Target, the translesion DNA synthesis-associated protein ImuA from Sutterella: MSTAAVLSDFFTAALREARSERPASLASRIPALDELTEGGFPVNALTELFIPHAGIGEVRMLLPALASLKHVTWVLPCDSEAAPYAPALADAGLDLDRQLFSIPSTPEEAFWCAEQAAASGETSAVVVWLNPLVHGKDGAALARLDMAAHSTGTTIFLIRPSSMACTPSPAELRLMLRPGRSGTVHVRATRRGAFFDRTREADVSLEERPLVPAPRACRRKVQQALASARLSPAC

Starting design, an 80-residue minibinder: MRKFTTKFKLKNGTLEITIEIPDDETDDIIENPPGAILTFELDDGTIEEEQVGDATAYKVNDKVYSVDIDGLNFTVPKEN

Folding the sequences together gives this model.
């Protein structure tokens, strides 16, 4: 077994100094999660949320942070009826007039929509549900999203199936979610970067009101609105 | 093999990250690219060098690689 050759203390310190500007953090505004992640979600970067199934709390985990942002673009699951429920978004403090929704037909379209939204520089955050692509090409697509996030100052949240958690990714924060004790979500957080080696875990309470999936008729109206051009027409 | 480098001016000197990618490489994720080397030139002219044994390069586009070393990510341009 190769222990990937451990860098000397000298070069470890040099690499960390080269990245010592701590990226700004977007507080999750969930105290246990902010403690677990040492300040919340990295801004202008990728955060992955690995879920075993839809509706475990992945959207509810994000809503308090997203309410502090001006514009959010949602790239919805291409084959799922799970979607953010508009009244729940409004109740969390999101301005529905500043939300853009994309309804991709394929995982490839989901990556494309997310990349275009982030590259536009017109949205504060992108929330995208990503199913697997052809093996090996997910990495390049993720690297493009990471580049877009850094270049335009966009924060990207990637909701991915747990089966993808073992694949390489440029994401600065990776959150593995699973059912926790009584009304909680168990979160295992792996953060890349200078001060972590690091997996940390905690049970996180998201308050005991799970998100309600949108009614099918409501989702159809959202899909129709998104198809009409709320997405940036540029690339 | 082509070499790609990036440099960082740090407190006590300059860190240079170098990777080598085969000319015919087609993969978008390149684990442990050959010739991944860290070089540090101290302000007094002393040079330290260490080969990296665990790096991942991501082919982002025609202009850059995104390189993960020791859990840290760096952008390495393809054009010198």
């Amino acid at each position: 077994m190769s222990t990937a050759a451990v860098l000397s203390d000298f070069f470890t310190a040099a690499l960390r100094e080269a990245r010592s500007e701590r990226p700004a953090s977007l507080a999750s505004r969930i105290p246990a999660l902010d403690e677990l992640t040492e300040g919340g979600f990295p801004v202008n970067a990728l955060t992955e949320l690995f879920i075993p199934h839809a509706g475990i709390g992945e959207v509810r985990m994000l809503l308090p942070a997203l309410a502090s942002l001006k514009h959010v673009t949602w790239v919805l699951p291409c084959d799922s009826e799970a979607a953010p429920y508009a009244p729940a978004l409004a109740d969390a403090g999101l301005d529905l007039d500043r939300q853009l929704f994309s309804i991709p037909s394929t995982p490839e379209e989901a990556f494309w929509c997310a990349e275009q939204a982030a590259a536009s520089g017109e949205t504060s955050a992108v929330v995208v549900w990503l199913n697997p692509l052809v093996h090996g090409k997910d990495g390049a697509a993720l690297a493009r999203l990471d580049m877009a996030a850094h270049s335009t100052g966009t924060t990207i949240f990637l909701i991915r199936p747990s089966s993808m958690a073992c694949t390489p990714s440029p994401a600065e924060l990776r959150l593995m979610l699973r059912p926790g004790r009584s009304g909680t979500v168990h979160v295992r957080a792996t953060r890349r970067g200078a001060f972590f080696d690091r997996t940390r875990e905690a049970d996180v309470s998201l308050e005991e009101r799970p998100l309600v999936p949108a009614p099918r008729a409501c989702r159809r109206k959202v899909q129709q609105a998104l198809a009409s051009a709320r997405l940036s027409p540029a690339c | 093999m082509r070499k790609f480098t990036t440099k960082f001016k740090l407190k006590n000197g300059t860190l240079e990250i170098t990777i080598e990618i085969p000319d015919d490489e087609t993969d978008d994720i390149i684990e442990n690219p050959p010739g991944a080397i860290l070089t540090f030139e101290l302000d007094d002219g002393t040079i330290e060098e260490e080969q990296v044994g665990d790096a991942t390069a991501y082919k982002v586009n025609d202009k850059v690689y995104s390189v993960d070393i020791d859990g840290l990510n760096f952008t390495v341009p393809k054009e010198n």

The site on ImuA combines an N-terminal stretch from Val6 to Arg19, mostly helical, a second helical region between Lys137 and Met147, and the Pro168–Pro170 loop. All structures and binding effects here are predicted, not measured. Each mutant carries replacements in the binder and is compared with the incumbent, the best design so far. At first this is the starting design, which has no reliably predicted pose on the target.

Problem. What does Leu10Met/Leu42Pro do? These residues, in strands 1 and 4, have no assignable contacts.

Solution. The modelled interaction gets weaker, and the pose stays uncertain. Proline may disturb the strand's hydrogen bonding, but the two effects cannot be separated.

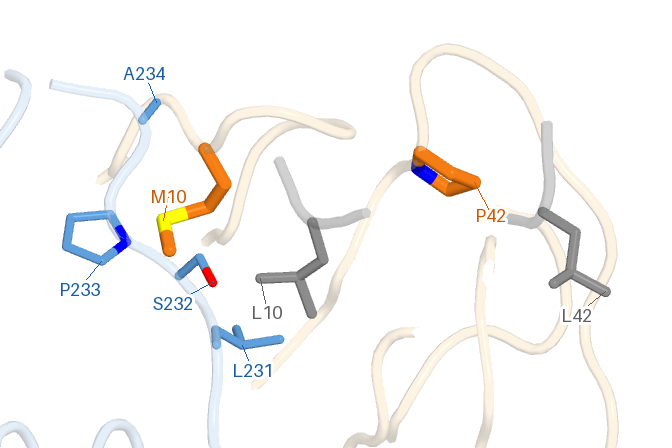
Leu10Met/Leu42Pro near target Leu231–Ala234, with the old binder overlaid on the new pose, old side chains gray, new ones orange and target residues blue. Here and below, any dashes link polar atoms that lie close in one sampled model; the discussion ignores those that don't recur across predictions.

Problem. Thr39, in strand 4, has no known partner. How does Thr39Lys fare?

Solution. The modelled interaction is essentially unchanged. Lys39 only grazes target Phe11 and is not kept.

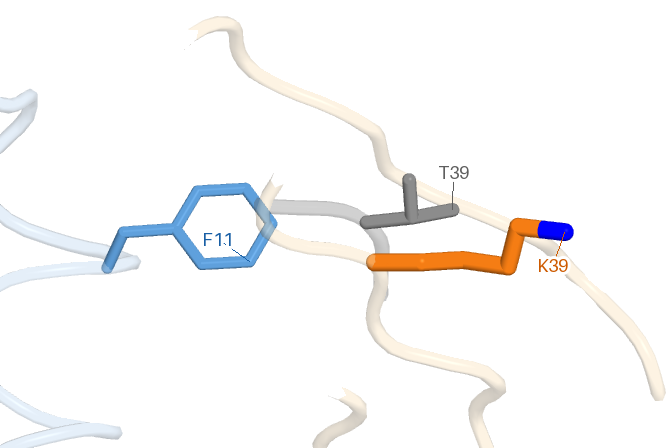
Thr39Lys with target Phe11.

Problem. What follows from Val60Leu/Asp68Asn, at positions in strands 6 and 7 with no established contacts?

Solution. Predicted binding stays about level. With the pose still unsettled, this says little about either position.

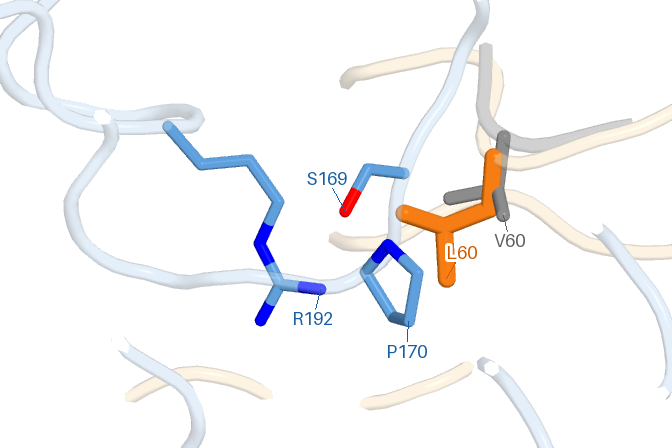
Val60Leu in overlay, with target Ser169, Pro170 and Arg192.

Problem. Glu49Met removes a charge from strand 5, where no contact can yet be assigned. What happens?

Solution. The modelled interaction weakens, and there is no dependable pose to explain why.

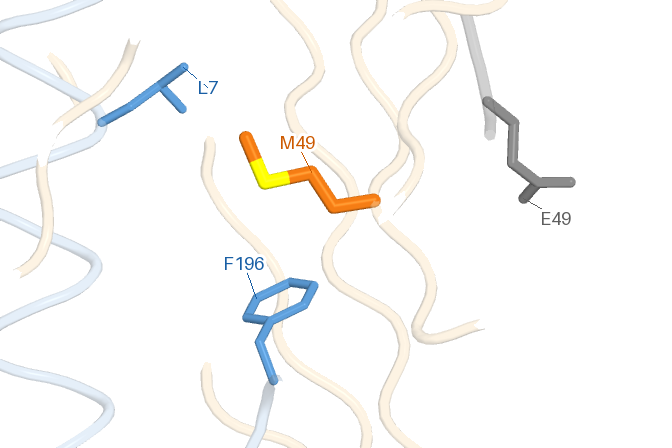
Glu49Met in overlay, with target Leu7 and Phe196.

Problem. How does Leu38Thr/Asn73Phe compare, changing residues without defined partners in strands 4 and 8?

Solution. It gives a weaker modelled interaction. The placement remains uncertain, and neither replacement can be singled out.

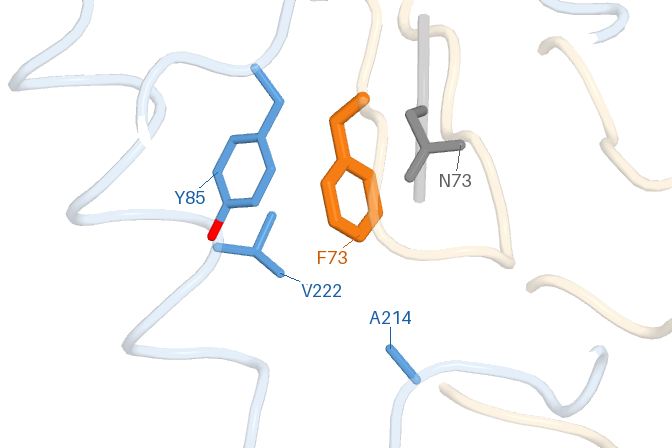
Asn73Phe in overlay, with target Tyr85, Ala214 and Val222.

Problem. Leu10Thr/Val64Ile alters strands 1 and 7, again without known contacts. What is the effect?

Solution. The modelled interaction gets much stronger, and this mutant becomes the incumbent. A pose emerges in which Thr10 rests against target Ala18, while Ile64 makes no consistent contact. Both new residues suit β-strands, but these contacts do not explain so large a gain, and neither earns the credit alone.

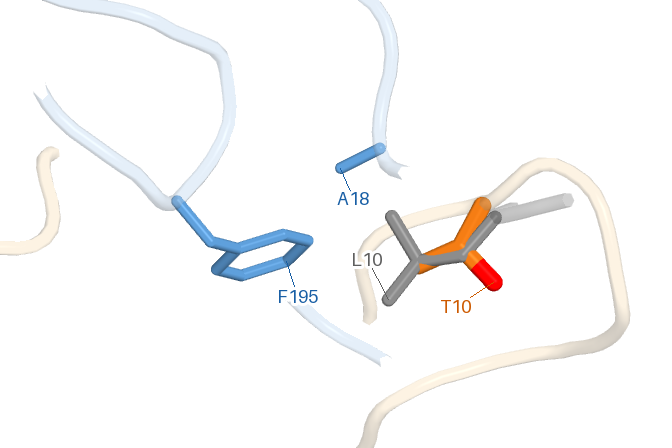
Leu10Thr in overlay, with target Ala18 and Phe195.

Problem. Ile29, in strand 3, lies against target Lys137 and Ala140. What does Ile29Glu change?

Solution. The modelled interaction strengthens, and Glu29 is carried forward. It still lies along Lys137 and now hydrogen-bonds to the backbone of Gly139 and Ala140, while binder Asp27 gains a salt bridge to Lys137. A carboxylate probably suits the exposed backbone NH groups near the start of this helix, which isoleucine cannot satisfy.

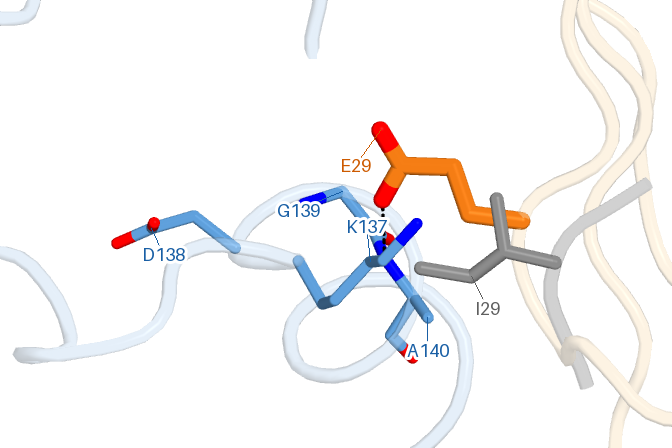
Ile29Glu with target Lys137, Asp138, Gly139 and Ala140.

Problem. Leu38 contacts target Leu7, Phe11 and Leu15, and Phe74, in strand 8, contacts target Leu15 and Arg19. How does Leu38Arg/Phe74Trp fare?

Solution. The modelled interaction becomes far weaker. Arg38 retains only Phe11, and Trp74 scarcely reaches target Leu15. Other contacts shift too, with binder Ile69 leaving that leucine. Charge on a hydrophobic patch, an oversized ring, or both may be responsible.

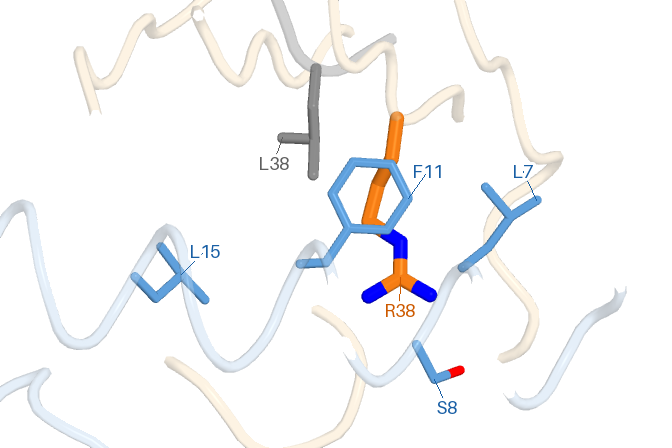
Leu38Arg with target Leu7, Ser8, Phe11 and Leu15.

Problem. Tyr58, in strand 6, sits on target Gly139 and Ala140. What happens with Tyr58Arg?

Solution. A much weaker modelled interaction results, and the pose becomes uncertain. These small residues plausibly offer a flat seat for the tyrosine ring that flexible, charged arginine fills poorly.

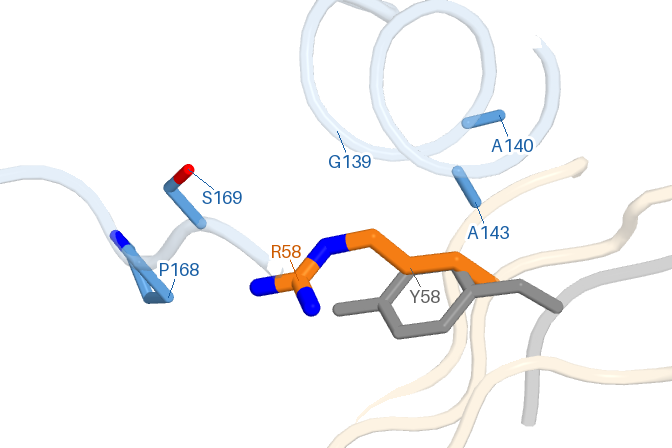
Tyr58Arg with target Gly139, Ala140 and Ala143.

Problem. Tyr65, in strand 7, contacts target Ala143, Asp146 and Met147, hydrogen-bonding to Asp146 and the Met147 backbone. What does Tyr65Leu do?

Solution. It greatly weakens the modelled interaction. Leu65 contacts Ala143, Arg144 and Met147 without the hydrogen bonds, and binder Val60 loses Ala143. Disturbed neighbouring packing may contribute, though the contacts do not settle the cause.

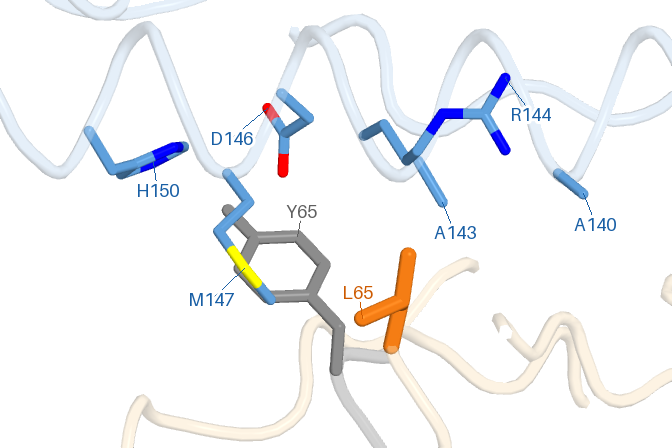
Tyr65Leu with target Ala143, Arg144, Asp146 and Met147.

Problem. Glu50, in strand 5, touches target Leu7, Ser8 and Phe11 and hydrogen-bonds to the side chain and backbone of Ser8. How does Glu50Leu compare?

Solution. The modelled interaction hardly changes, so Glu50 stays. Leu50 touches only Phe11, and binder Leu38 loses Leu7. The Ser8 bonds may be worth little on balance, since water can also satisfy exposed polar groups.

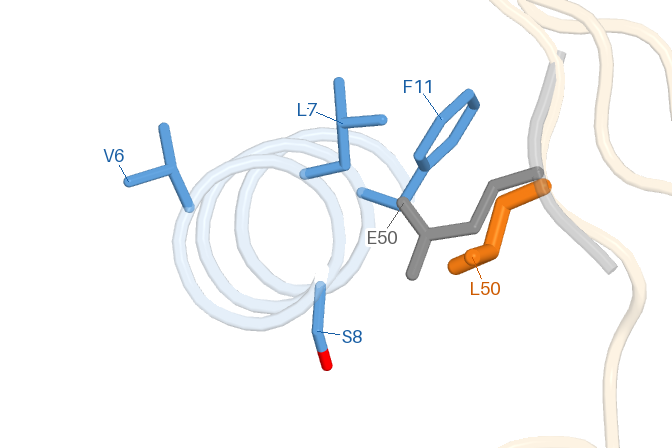
Glu50Leu with target Leu7, Ser8 and Phe11.

Problem. Thr10 contacts target Glu17 and Ala18. Asn73 contacts Ser169 and Pro170, and its backbone hydrogen-bonds to Arg19. What follows from Thr10Leu/Asn73Phe?

Solution. The modelled interaction gets stronger, and both replacements enter the incumbent. Leu10 adds target Ala14, while Phe73 keeps the backbone bond and adds Pro168 and Arg192. Aromatic rings often pack well on proline, but either replacement could supply the gain. Evidently the pose does not require Thr10, and the earlier setback involving Phe73 does not carry over to this background.

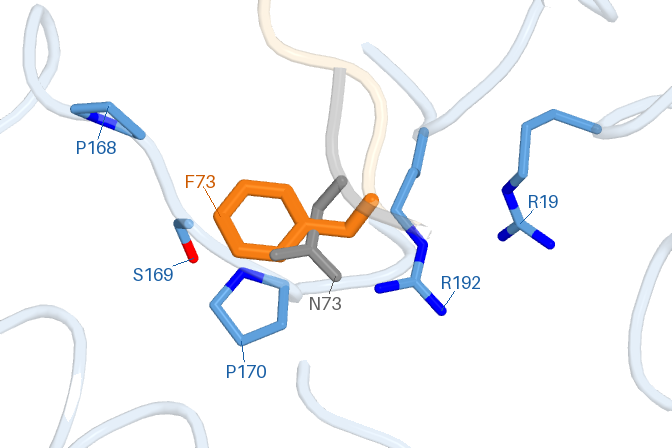
Asn73Phe with target Arg19, Pro168, Ser169, Pro170 and Arg192.

Problem. The backbone of loop residue Lys11 hydrogen-bonds to target Glu17. Tyr65 contacts Ala143, Asp146 and Met147 and hydrogen-bonds to Asp146. How does Lys11Tyr/Tyr65Lys fare?

Solution. The modelled interaction is much weaker. Tyr11 preserves the backbone bond, while Lys65 touches only Met147 and forms no salt bridge to Asp146. Charge beside that methionine may be unfavourable, but the loop replacement could also matter.

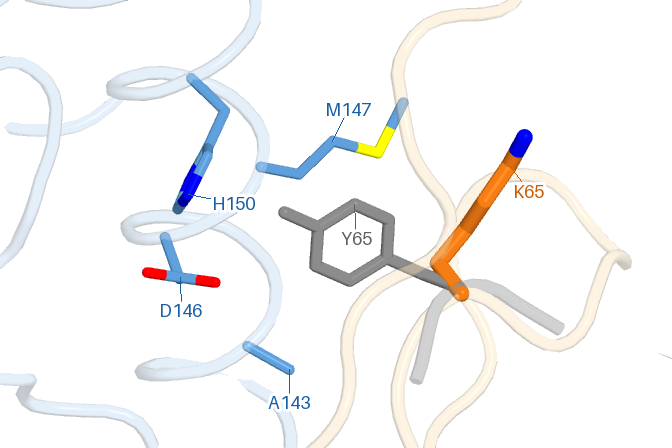
Tyr65Lys with target Ala143, Asp146, Met147 and His150.

Problem. With Tyr65 still against target Ala143, Asp146 and Met147, what does Tyr65Ile do?

Solution. It strengthens the modelled interaction and gives a new incumbent. Ile65 has no persistent target contact, but neighbouring Ile64 now reaches Met147. The Asp146 hydrogen bond is therefore dispensable, and its loss alone cannot explain the leucine and lysine results. Unlike those residues, isoleucine is β-branched and may help by shaping the strand.

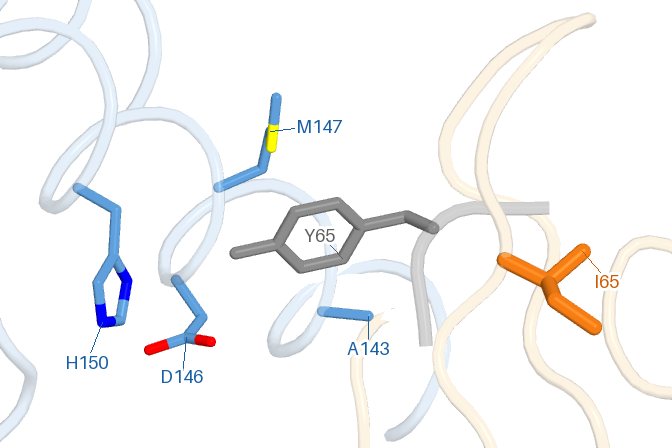
Tyr65Ile with target Ala143, Asp146, Met147 and His150.

Problem. Glu49 just brushes target Phe11, and Leu72, in strand 8, contacts target Leu15 and Arg16. What is the effect of Glu49Tyr/Leu72Phe?

Solution. The modelled interaction weakens sharply. Tyr49 remains peripheral, and Phe72 adds Arg19. Across the interface, binder Val60 and Ile64 lose their packing on the Ala143–Met147 patch as Tyr58 and Ile65 move onto it. The extra bulk may shift the binder, though neither replacement is isolated.

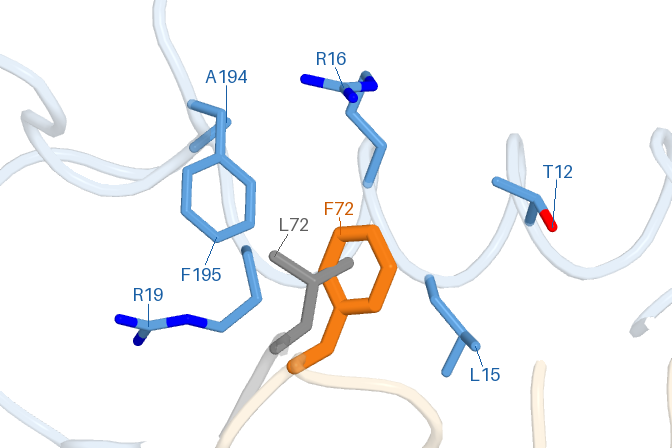
Leu72Phe with target Thr12, Leu15, Arg16 and Arg19.

Problem. Phe40, in strand 4, nestles against target Phe10, Phe11 and Ala14. How does Phe40Tyr compare?

Solution. The modelled interaction holds about steady, and Phe40 remains. Tyr40 keeps the same partners, suggesting that the ring does the work and the hydroxyl adds little.

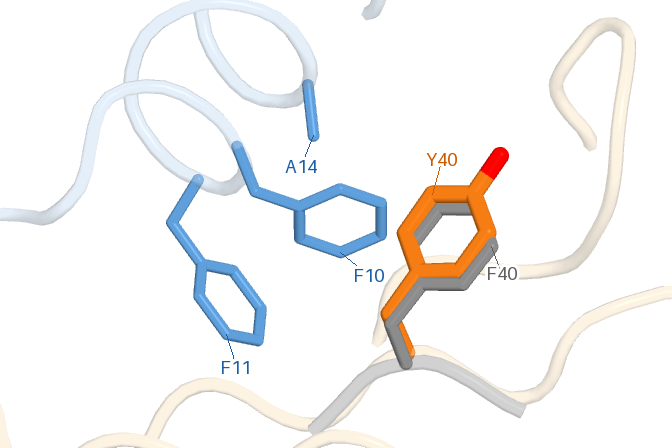
Phe40Tyr with target Phe10, Phe11 and Ala14.

Problem. Tyr58 still rests on target Gly139 and Ala140. What happens with Tyr58Trp?

Solution. The modelled interaction gets far weaker, and no reliable pose survives. Together with the arginine result, this suggests that the spot needs tyrosine's particular size and shape, with aromatic character alone insufficient.

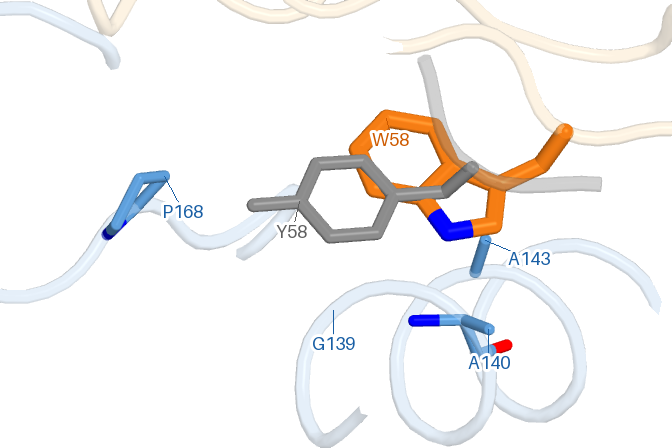
Tyr58Trp with target Gly139, Ala140, Ala143 and Pro168.

Problem. Loop residue Asp27 forms a salt bridge with target Lys137, and Phe74 covers target Leu15 and Arg19. What does Asp27Asn/Phe74Gln do?

Solution. The modelled interaction is greatly weakened. Asn27 only skims Lys137. Gln74 touches target Leu15 and hydrogen-bonds to its backbone, but loses Arg19, and packing shifts elsewhere. Losing the charge pair, the ring, or both probably outweighs the new bond.

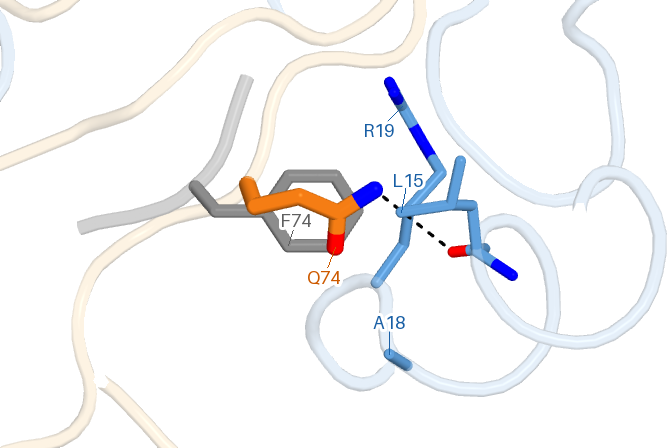
Phe74Gln with target Leu15, Ala18 and Arg19.

The best design overall is the incumbent produced by Tyr65Ile. It differs from the start by Ile29Glu/Val64Ile/Tyr65Ile/Asn73Phe, since position 10 has returned to leucine. Its modelled interaction is far stronger than at the start, and its interface is confidently predicted.

Final design: MRKFTTKFKLKNGTLEITIEIPDDETDDEIENPPGAILTFELDDGTIEEEQVGDATAYKVNDKIISVDIDGLFFTVPKEN

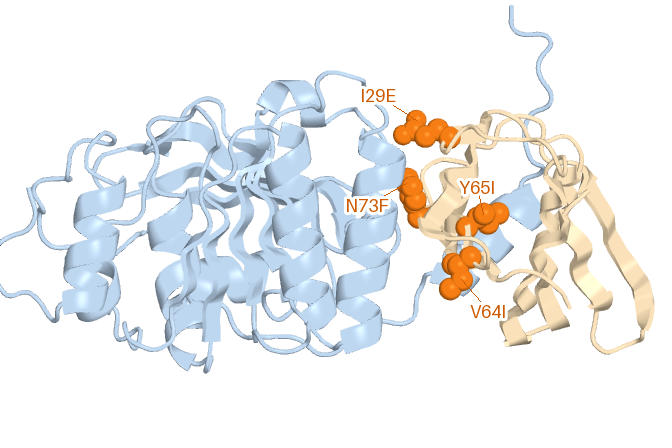
The final complex, with the target pale blue, the binder pale orange and side chains that differ from the start as orange spheres.

The predictions favor a broad hydrophobic sheet face over the target's N-terminal stretch. Binder Leu15, Leu38, Phe40, Ile69, Leu72 and Phe74 cover a patch built around target Phe10, Phe11, Ala14 and Leu15, while binder Phe8 and Leu10 reach Ala18. Phe or Tyr serves at position 40, and the hydrogen bonds from Glu50 appear optional. Phe73 lies on the target's proline loop, with its backbone bonded to Arg19.

At the second helical region, the predictions favor Glu29 to accept backbone hydrogen bonds, Asp27 beside target Lys137, and Tyr58 over target Gly139 and Ala140. Binder Val60 and Ile64 supply aliphatic packing around Met147, with isoleucine preferred at 65 despite its lack of steady contact.

The clearest replacements to avoid are Arg or Trp at 58 and Leu at 65. Arg38, Lys65, Phe72, Trp74, Gln74 and Asn27 also warrant caution, although each was seen only alongside another replacement. Throughout, the predictions favor side chains that preserve the fit to both helical regions over those that merely add a local contact.